Target, ribosome maturation factor RimM from a Marinimicrobia bacterium: MNKLFPIGKVVRATGMKGAVSVRPLSRYFDDYVHSHPLHVGFSEEFSSIVQLSDVIGAGKKRRFIFTGMQDRDGAETMVGQTIFAVVDDSDAIHFVSGDLIGYDVVTDSGRLIGELGEILWLPANDAYVIYSGDQEFLIPIIPEIVKEISHPQRAVMITPMEGLLD
Starting binder, a nanobody: QVQLQESGGGSVQAGGSLRLSCVASGSISSFDSVDWYRQAPGKQRELVAGIKSDGTTDYGDFVKGRFTISRDNAKNTVYLQMDSLKPEDTAVYYCAAVKKVVGFVKRIYWGHGTQVTVSS

Here is the predicted structure of the unmutated complex.
């Protein structure tokens, strides 16, 4: 199922060619802005399809030009709007959504491990910080460990850990 | 109870340097690693640097050789030397001590954080 996921916020229009500067909302911004279909708008409901037509500069000084925003007046209308990427269930960004904070963390047998308290950014893969009583546990977000997300049940399912369950 | 106390934060101009310190109440060598994380407003907390008990170090991709983590077991202290600071390094920096429990599961203990502000 395809879904819009916020990846960046337009903060400023720059220059005469309709370029904008963007504040990333996700560590996946750099990958997804190039690799995924994009929408721009004040919300998912009030967003329009766009294509990235050009990138000027490098690193944090990059500026972005989107189709239909080829002059400064067009770019100024984007200021304050959010860039969304179209993602599917296979995309890693689903497992690092801030919406997951507060979900129960359970095993595949339904045993409650704790509550998801924070998501940490790490070089190889991100990690969950799980609150369990007076303890905080760190679990990597990798397919071997994190199996499923249930939004209706507000739960994240992980593989049981030897010793933790004993 | 493990307690971690950060110090050395503050304000500096871009291109400047700061040295952060993290002092532990218990033996720092009893942990599998001691790490520095940072969190800017509206962003997730991210690894800056880590140092394992065997001396192995790891760095976040954004560091690009600008920071150096080190450990002094006699002083029970981990240091983060930050050079060539940029405005995007502005964040609260947290010390964290990490101990393996089982498999991929670890326990993590946090310090209170120290503010680093880099002006352009």
């Amino acid at each position: 199922m395809n879904k819009l996921f916020p990846i960046g916020k337009v903060v400023r229009a720059t220059g005469m060619k309709g370029a904008v500067s963007v504040r990333p909302l996700s560590r996946y911004f750099d990958d997804y802005v190039h690799s995924h279909p994009l929408h721009v708008g004040f919300s998912e409901e009030f967003s329009s399809i766009v294509q990235l037509s050009d990138v000027i500069g490098a690193g944090k000084k990059r500026r972005f030009i989107f189709t239909g925003m080829q002059d400064r007046d067009g770019a100024e209308t984007m200021v304050g709007q959010t860039i969304f990427a179209v993602v599917d269930d296979s995309d890693a960004i689903h497992f690092v959504s801030g919406d997951l904070i507060g979900y129960d963390v359970v095993t595949d047998s339904g045993r409650l491990i704790g509550e998801l308290g924070e998501i940490l950014w790490l070089p190889a893969n991100d990690a969950y910080v799980i609150y369990s009583g007076d303890q905080e546990f760190l679990i990597p977000i990798i397919p071997e460990i994190v199996k499923e997300i249930s939004h209706p049940q507000r739960a994240v399912m992980i593989t049981p850990m030897e010793g933790l369950l004993d | 109870q493990v307690q971690l106390q950060e110090s050395g934060g503050g304000s500096v101009q871009a291109g400047g340097s700061l040295r952060l310190s993290c002092v532990a109440s218990g033996s720092i060598s009893s942990f599998d690693s001691v790490d520095w994380y940072r969190q800017a407003p509206g962003k997730q907390r991210e690894l800056v640097a880590g140092i394992k008990s065997d001396g192995t170090t790891d760095y976040g991709d954004f560091v690009k050789g600008r920071f150096t983590i080190s450990r002094d077991n006699a002083k029970n202290t981990v240091y983060l030397q930050m050079d060539s600071l940029k405005p995007e390094d502005t964040a609260v920096y947290y010390c964290a001590a990490v101990k393996k429990v089982v498999g991929f599961v670890k326990r993590i203990y946090w310090g209170h954080g120290t503010q680093v502000t880099v002006s352009s």

RimM is a bacterial protein that assists in maturation of the small ribosomal subunit. Structures and binding outcomes alike were computed, not measured: each outcome is a prediction that rests on a modelled interface. Residues are numbered sequentially along each chain.

The target site was formed mainly by two stretches of strand, E118–W121 and Q135–P140, with loop residues L122, P123, I145 and M161–L164 around them. It was largely hydrophobic, with acidic E118, E136 and E162 among the greasy side chains.

The nanobody met this site with its framework and its CDR3 loop. In the framework, R45 formed a salt bridge with target E118, R45 and L47 made backbone H-bonds with W121, and W110 packed on L120 and H-bonded to E136. In CDR3, V101, V102, F104 and V105 packed on hydrophobic target residues, while the backbones of K106 and I108 H-bonded with L138 and E136.

## Design 1: R107H

R107, in CDR3, packed against target Q135. The substitution exchanged a long, charged side chain for a smaller aromatic one. Predicted binding was unchanged, and the parent sequence was kept. H107 was modelled with an H-bond to Q135 and with packing on both Q135 and F137. These added contacts brought no predicted gain, so they may have merely made up for what arginine supplied.

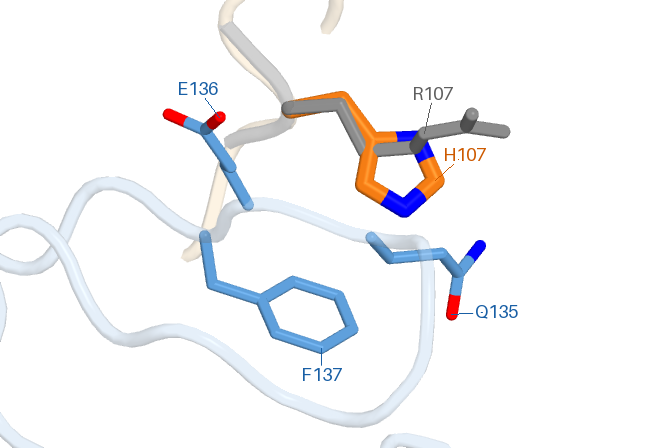
R107H in close-up, with the old side chain in gray, the new one in orange and target residues Q135, E136 and F137 in blue. These views use one predicted model apiece and draw its polar contacts as dashes; the text follows the consensus of the predictions, so the two can differ.

## Design 2: I108Y

I108, near the end of CDR3, packed on target E136 and joined its backbone to that of E136 through an H-bond. Tyrosine put a larger, partly polar side chain there. Predicted binding was reduced, and the parent sequence stayed in place. The model did not settle on a reliable placement for this variant, so no new contacts can be described. A likely reason is size: the space beside E136 may not admit a bulky ring.

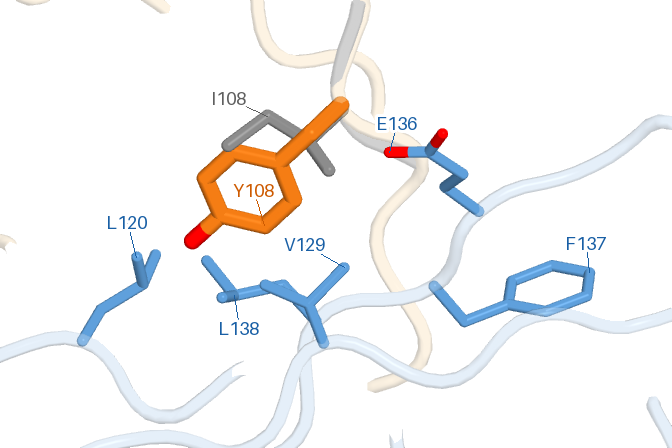
I108Y laid onto the earlier design's pose, near target residues L120, V129, E136, F137 and L138.

## Design 3: F104L

F104, in CDR3, packed on target P140, I142 and I145. Leucine kept the position hydrophobic but removed the aromatic ring. Predicted binding was improved, and F104L was carried forward into the parent sequence. L104 still packed on P140 and I145 but no longer on I142. The contacts alone do not explain a gain; one inference is that the full bulk of phenylalanine was not needed here.

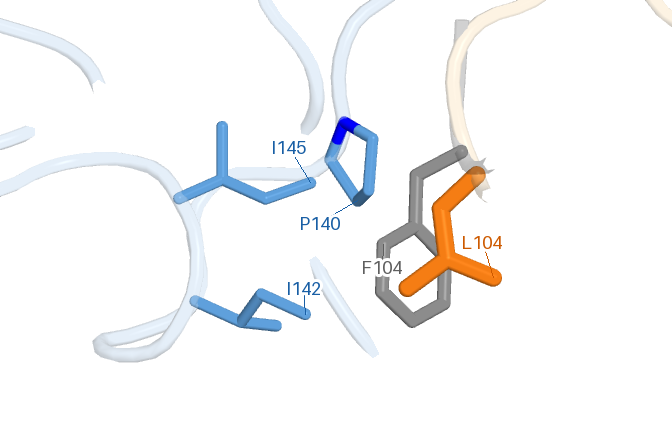
F104L beside target residues P140, I142 and I145.

## Design 4: R107N

This substitution returned to R107, which in the new parent sequence both packed on and H-bonded to target Q135. Asparagine is short, polar and uncharged. Predicted binding was again unchanged, and arginine remained. The N107 side chain H-bonded to Q135 and to the backbone of E136, and it packed on F137. Nearby, I108 gained packing on V129 and L138. Asparagine's polar group probably replaced what arginine had offered, with no net predicted benefit.

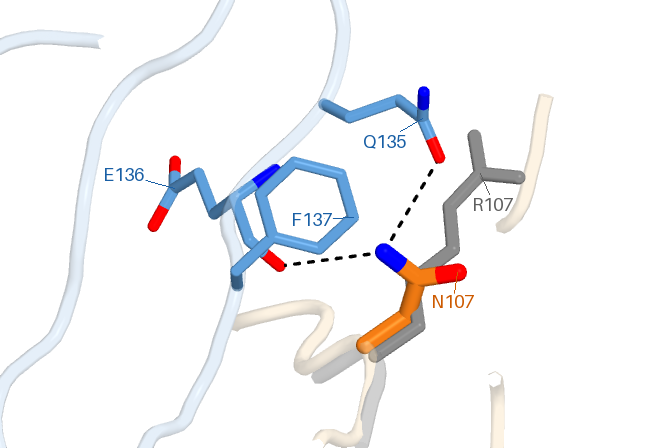
R107N near target residues Q135, E136 and F137.

## Design 5: T56G

T56, in CDR2, had no steady contact with the target. Glycine removed its side chain altogether. Predicted binding was reduced, and T56 was retained. G56 touched nothing on the target either, while V102, far along the sequence in CDR3, gained packing on M161. The contacts therefore do not account for the loss.

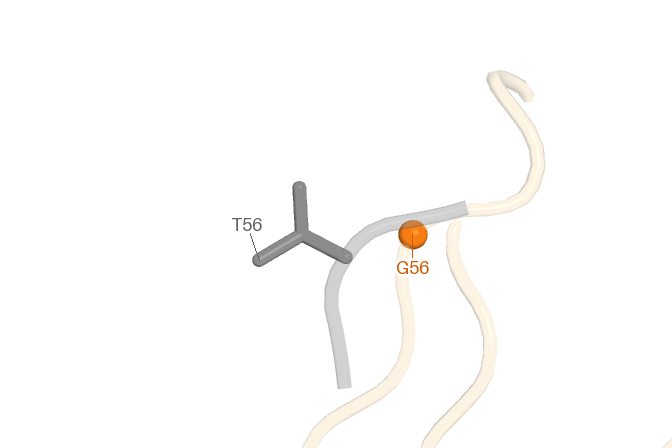
T56G in CDR2, with no target residue close enough to be drawn.

## Design 6: V102L/K106V/I108H

Three CDR3 positions changed together. V102 made only light contact with target M161, E162 and L164. K106 H-bonded through its backbone to L138, and I108 held its backbone H-bond and packing at E136. Predicted binding was strongly reduced, and the parent sequence was unaltered. No dependable pose emerged, so the new contacts are unknown. Histidine is more polar than the isoleucine it replaced, which may have suited that spot poorly, but the three effects cannot be separated.

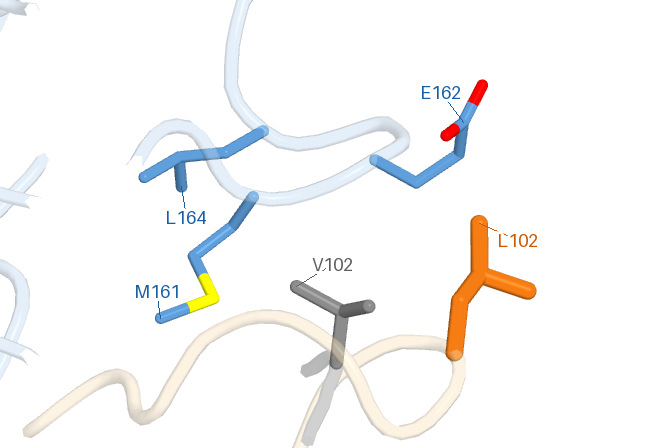
V102L, from the triple substitution, laid onto the earlier design's pose near target residues M161, E162 and L164.

## Design 7: Y59G

Y59, in CDR2, only grazed target P123. Glycine took away its large aromatic side chain. Predicted binding was improved, and Y59G joined the parent sequence. G59 kept the same slight contact with P123. Tyrosine evidently contributed little to the modelled interface, but the contacts do not show why its removal helped.

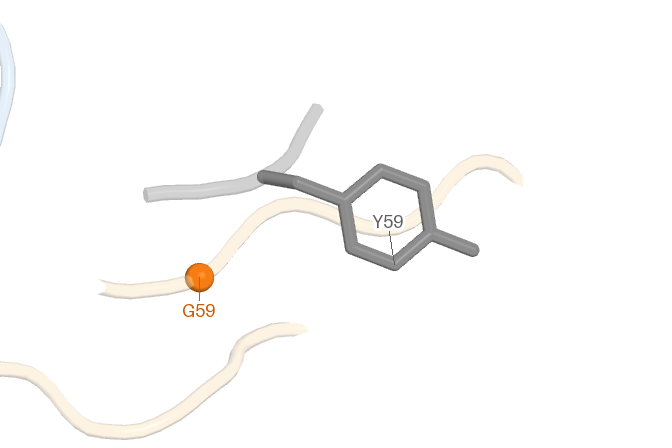
Y59G in CDR2, with no target residue close enough to be drawn.

## Design 8: V102I

V102 now packed on target L164. Isoleucine is equally hydrophobic and only slightly larger. Predicted binding was strongly reduced, and valine was kept. The modelled complex was too uncertain to give contacts for I102. Since hydrophobic character was preserved, the added size is the likeliest problem, which would suggest a tight fit around V102.

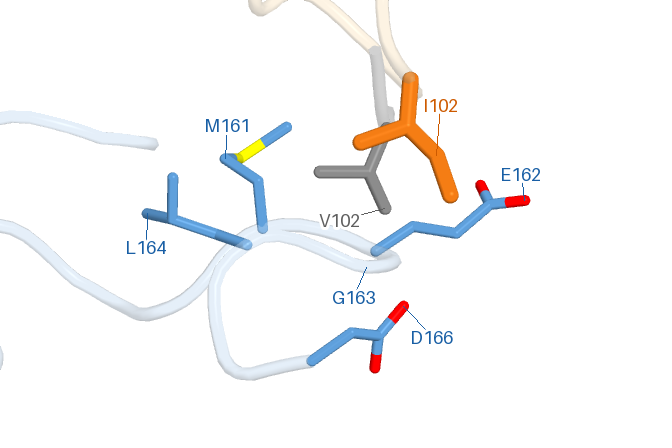
V102I near target residues M161, E162, G163, L164 and D166.

## Design 9: K106Y

The only contact listed for K106 was its backbone H-bond with target L138. Tyrosine exchanged a charged, flexible side chain for an aromatic one. Predicted binding was improved, and K106Y was carried forward. The backbone H-bond persisted and the new side chain made no listed contact, while R45 lost its packing on E118 and L120. The gain is therefore not explained by the contacts.

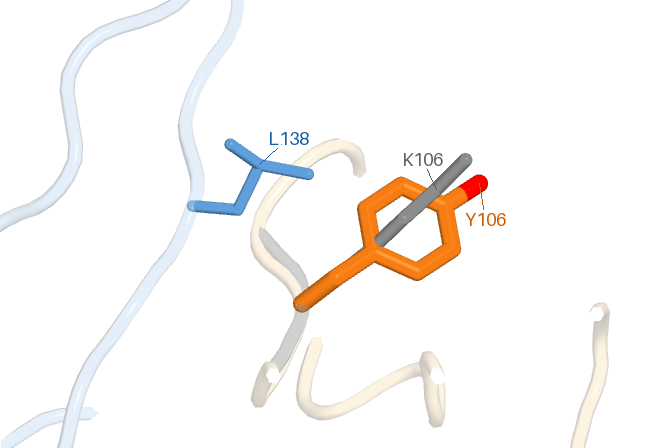
K106Y beside target residue L138.

## Design 10: Y106F

Y106 held the same backbone H-bond with target L138. Phenylalanine kept the aromatic ring and removed only the hydroxyl. Predicted binding was unchanged, and tyrosine stayed. The backbone H-bond was also unchanged. The hydroxyl thus appears dispensable, in keeping with its absence from the modelled contacts.

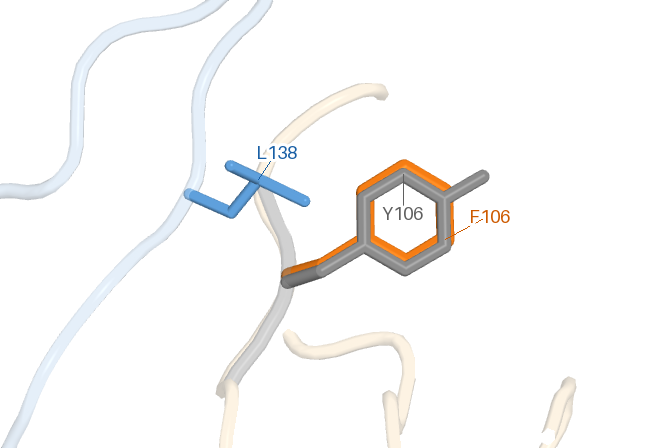
Y106F beside target residue L138.

## Design 11: L104I

L104 packed on target P140 and I145. Isoleucine has the same size and hydrophobicity but branches closer to the backbone. Predicted binding was strongly reduced, and leucine was retained. I104 packed on the same two residues, although I108 lost its packing on L138. The difference in side-chain shape may have disturbed the loop, but the contacts explain so large a drop only in part.

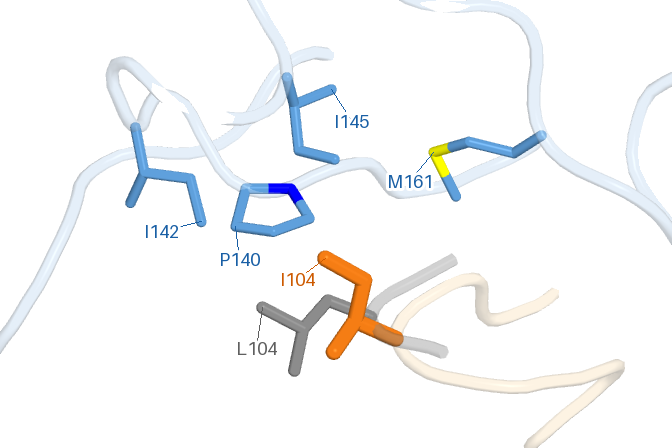
L104I near target residues P140, I142, I145 and M161.

## Design 12: V98L/L104E/R107N

V98, at the start of CDR3, had no steady target contact. L104 packed on P140 and I145, and R107 H-bonded to Q135 and packed on Q135 and F137. Predicted binding was improved, and all three substitutions entered the parent sequence. L98 now packed on L138, and E104 kept P140 but lost I145. N107 H-bonded to Q135 and to the backbone of E136 and packed on F137, while R45 regained packing on E118. Leucine's extra length probably allowed the new contact with L138, but the gain cannot be assigned to any one substitution.

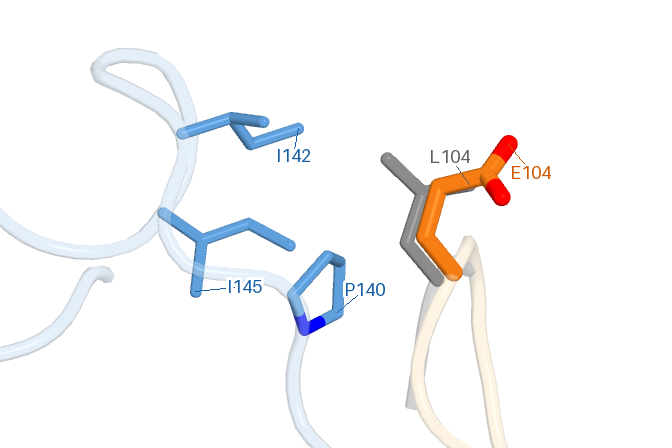
L104E, from the triple substitution, near target residues P140, I142 and I145.

## Design 13: L98I/E104A/I108A

L98 packed on target L138, and E104 packed on P140. I108 packed on E136 and L138 and kept its backbone H-bond with E136. Predicted binding was strongly reduced, and the parent sequence stood. The variant could not be placed with confidence. Alanine at 108 would offer much less hydrophobic surface, a plausible contributor, but the shares of the three substitutions remain unknown.

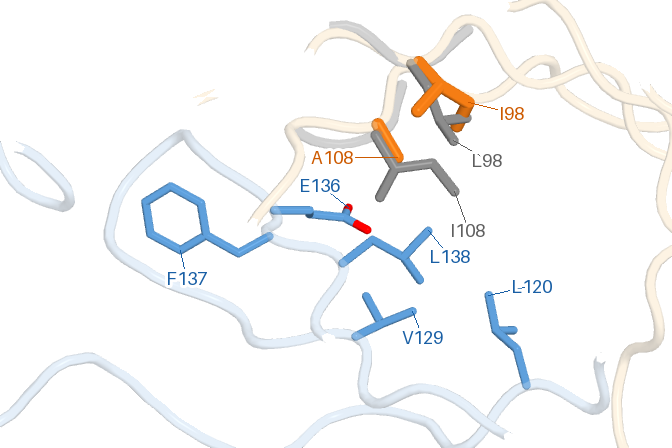
L98I and I108A laid onto the earlier design's pose near target residues L120, V129, E136, F137 and L138.

## Design 14: I108N

Here I108, with the same contacts to target E136 and L138, was substituted alone. Asparagine is polar and somewhat smaller. Predicted binding was strongly reduced, and isoleucine was kept. Again there was no trustworthy pose to read contacts from. A polar side chain probably suits the hydrophobic surroundings of L138 badly.

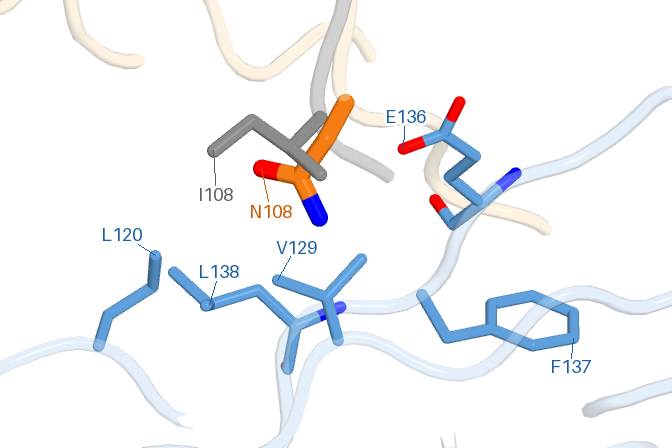
I108N laid onto the earlier design's pose near target residues L120, V129, E136, F137 and L138.

## Design 15: L98I/V105L/Y106L

L98 packed on target L138; V105 packed on F137, I139 and M161; Y106 contributed its backbone H-bond with L138. Predicted binding was strongly reduced, and the parent sequence was not changed. I98 scarcely reached L138, whereas L105 added G163 and L164 to its contacts and L106 packed on L138. V101 lost F137, and V102 exchanged M161 and L164 for E162. The larger L105 may have displaced its valine neighbours, though the combined substitutions leave this open.

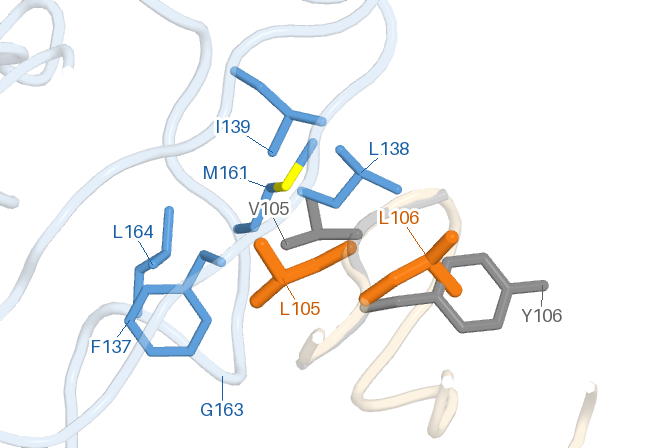
V105L and Y106L near target residues F137, L138, I139, M161, G163 and L164.

## Final design

The best design was the parent sequence established by V98L/L104E/R107N. Relative to the start it carried Y59G, V98L, F104E, K106Y and R107N, and its predicted binding was strongly improved.

Final binder: QVQLQESGGGSVQAGGSLRLSCVASGSISSFDSVDWYRQAPGKQRELVAGIKSDGTTDGGDFVKGRFTISRDNAKNTVYLQMDSLKPEDTAVYYCAALKKVVGEVYNIYWGHGTQVTVSS

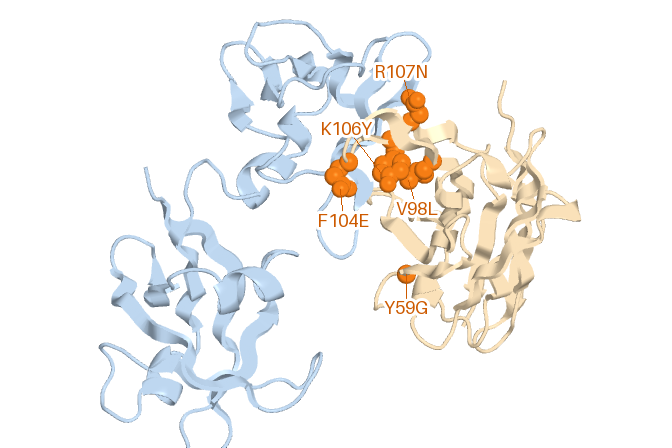
The whole final complex, with the target in pale blue, the binder in pale orange and the substituted side chains as orange spheres.

## What this target wants from a binder

The predictions favor a CDR3 that lines its backbone along the Q135–P140 strand and fills the gaps with closely fitted hydrophobic side chains. Position 108 wants isoleucine: tyrosine and asparagine each reduced predicted binding alone, and histidine and alanine appeared only in combinations that failed. Position 102 wants valine, since even isoleucine was too much. Valine at 105 is the safer choice, though leucine was tried only in company.

Position 98 seems to suit leucine, which reached L138, but its benefit was never isolated. At 104, leucine was preferred to phenylalanine and isoleucine; glutamate was accepted within a successful combination. An aromatic residue is favored at 106, with or without a hydroxyl. Position 107 is tolerant, taking arginine, histidine or asparagine.

In CDR2, the predictions favor glycine at 59 but threonine at 56, for reasons the contacts do not reveal. The framework contacts of R45, L47 and W110 with E118, W121, L120 and E136 were never tested by substitution, so keeping them is the cautious course. Above all, the predictions advise against polar or oversized side chains at 108 and against added bulk at 102.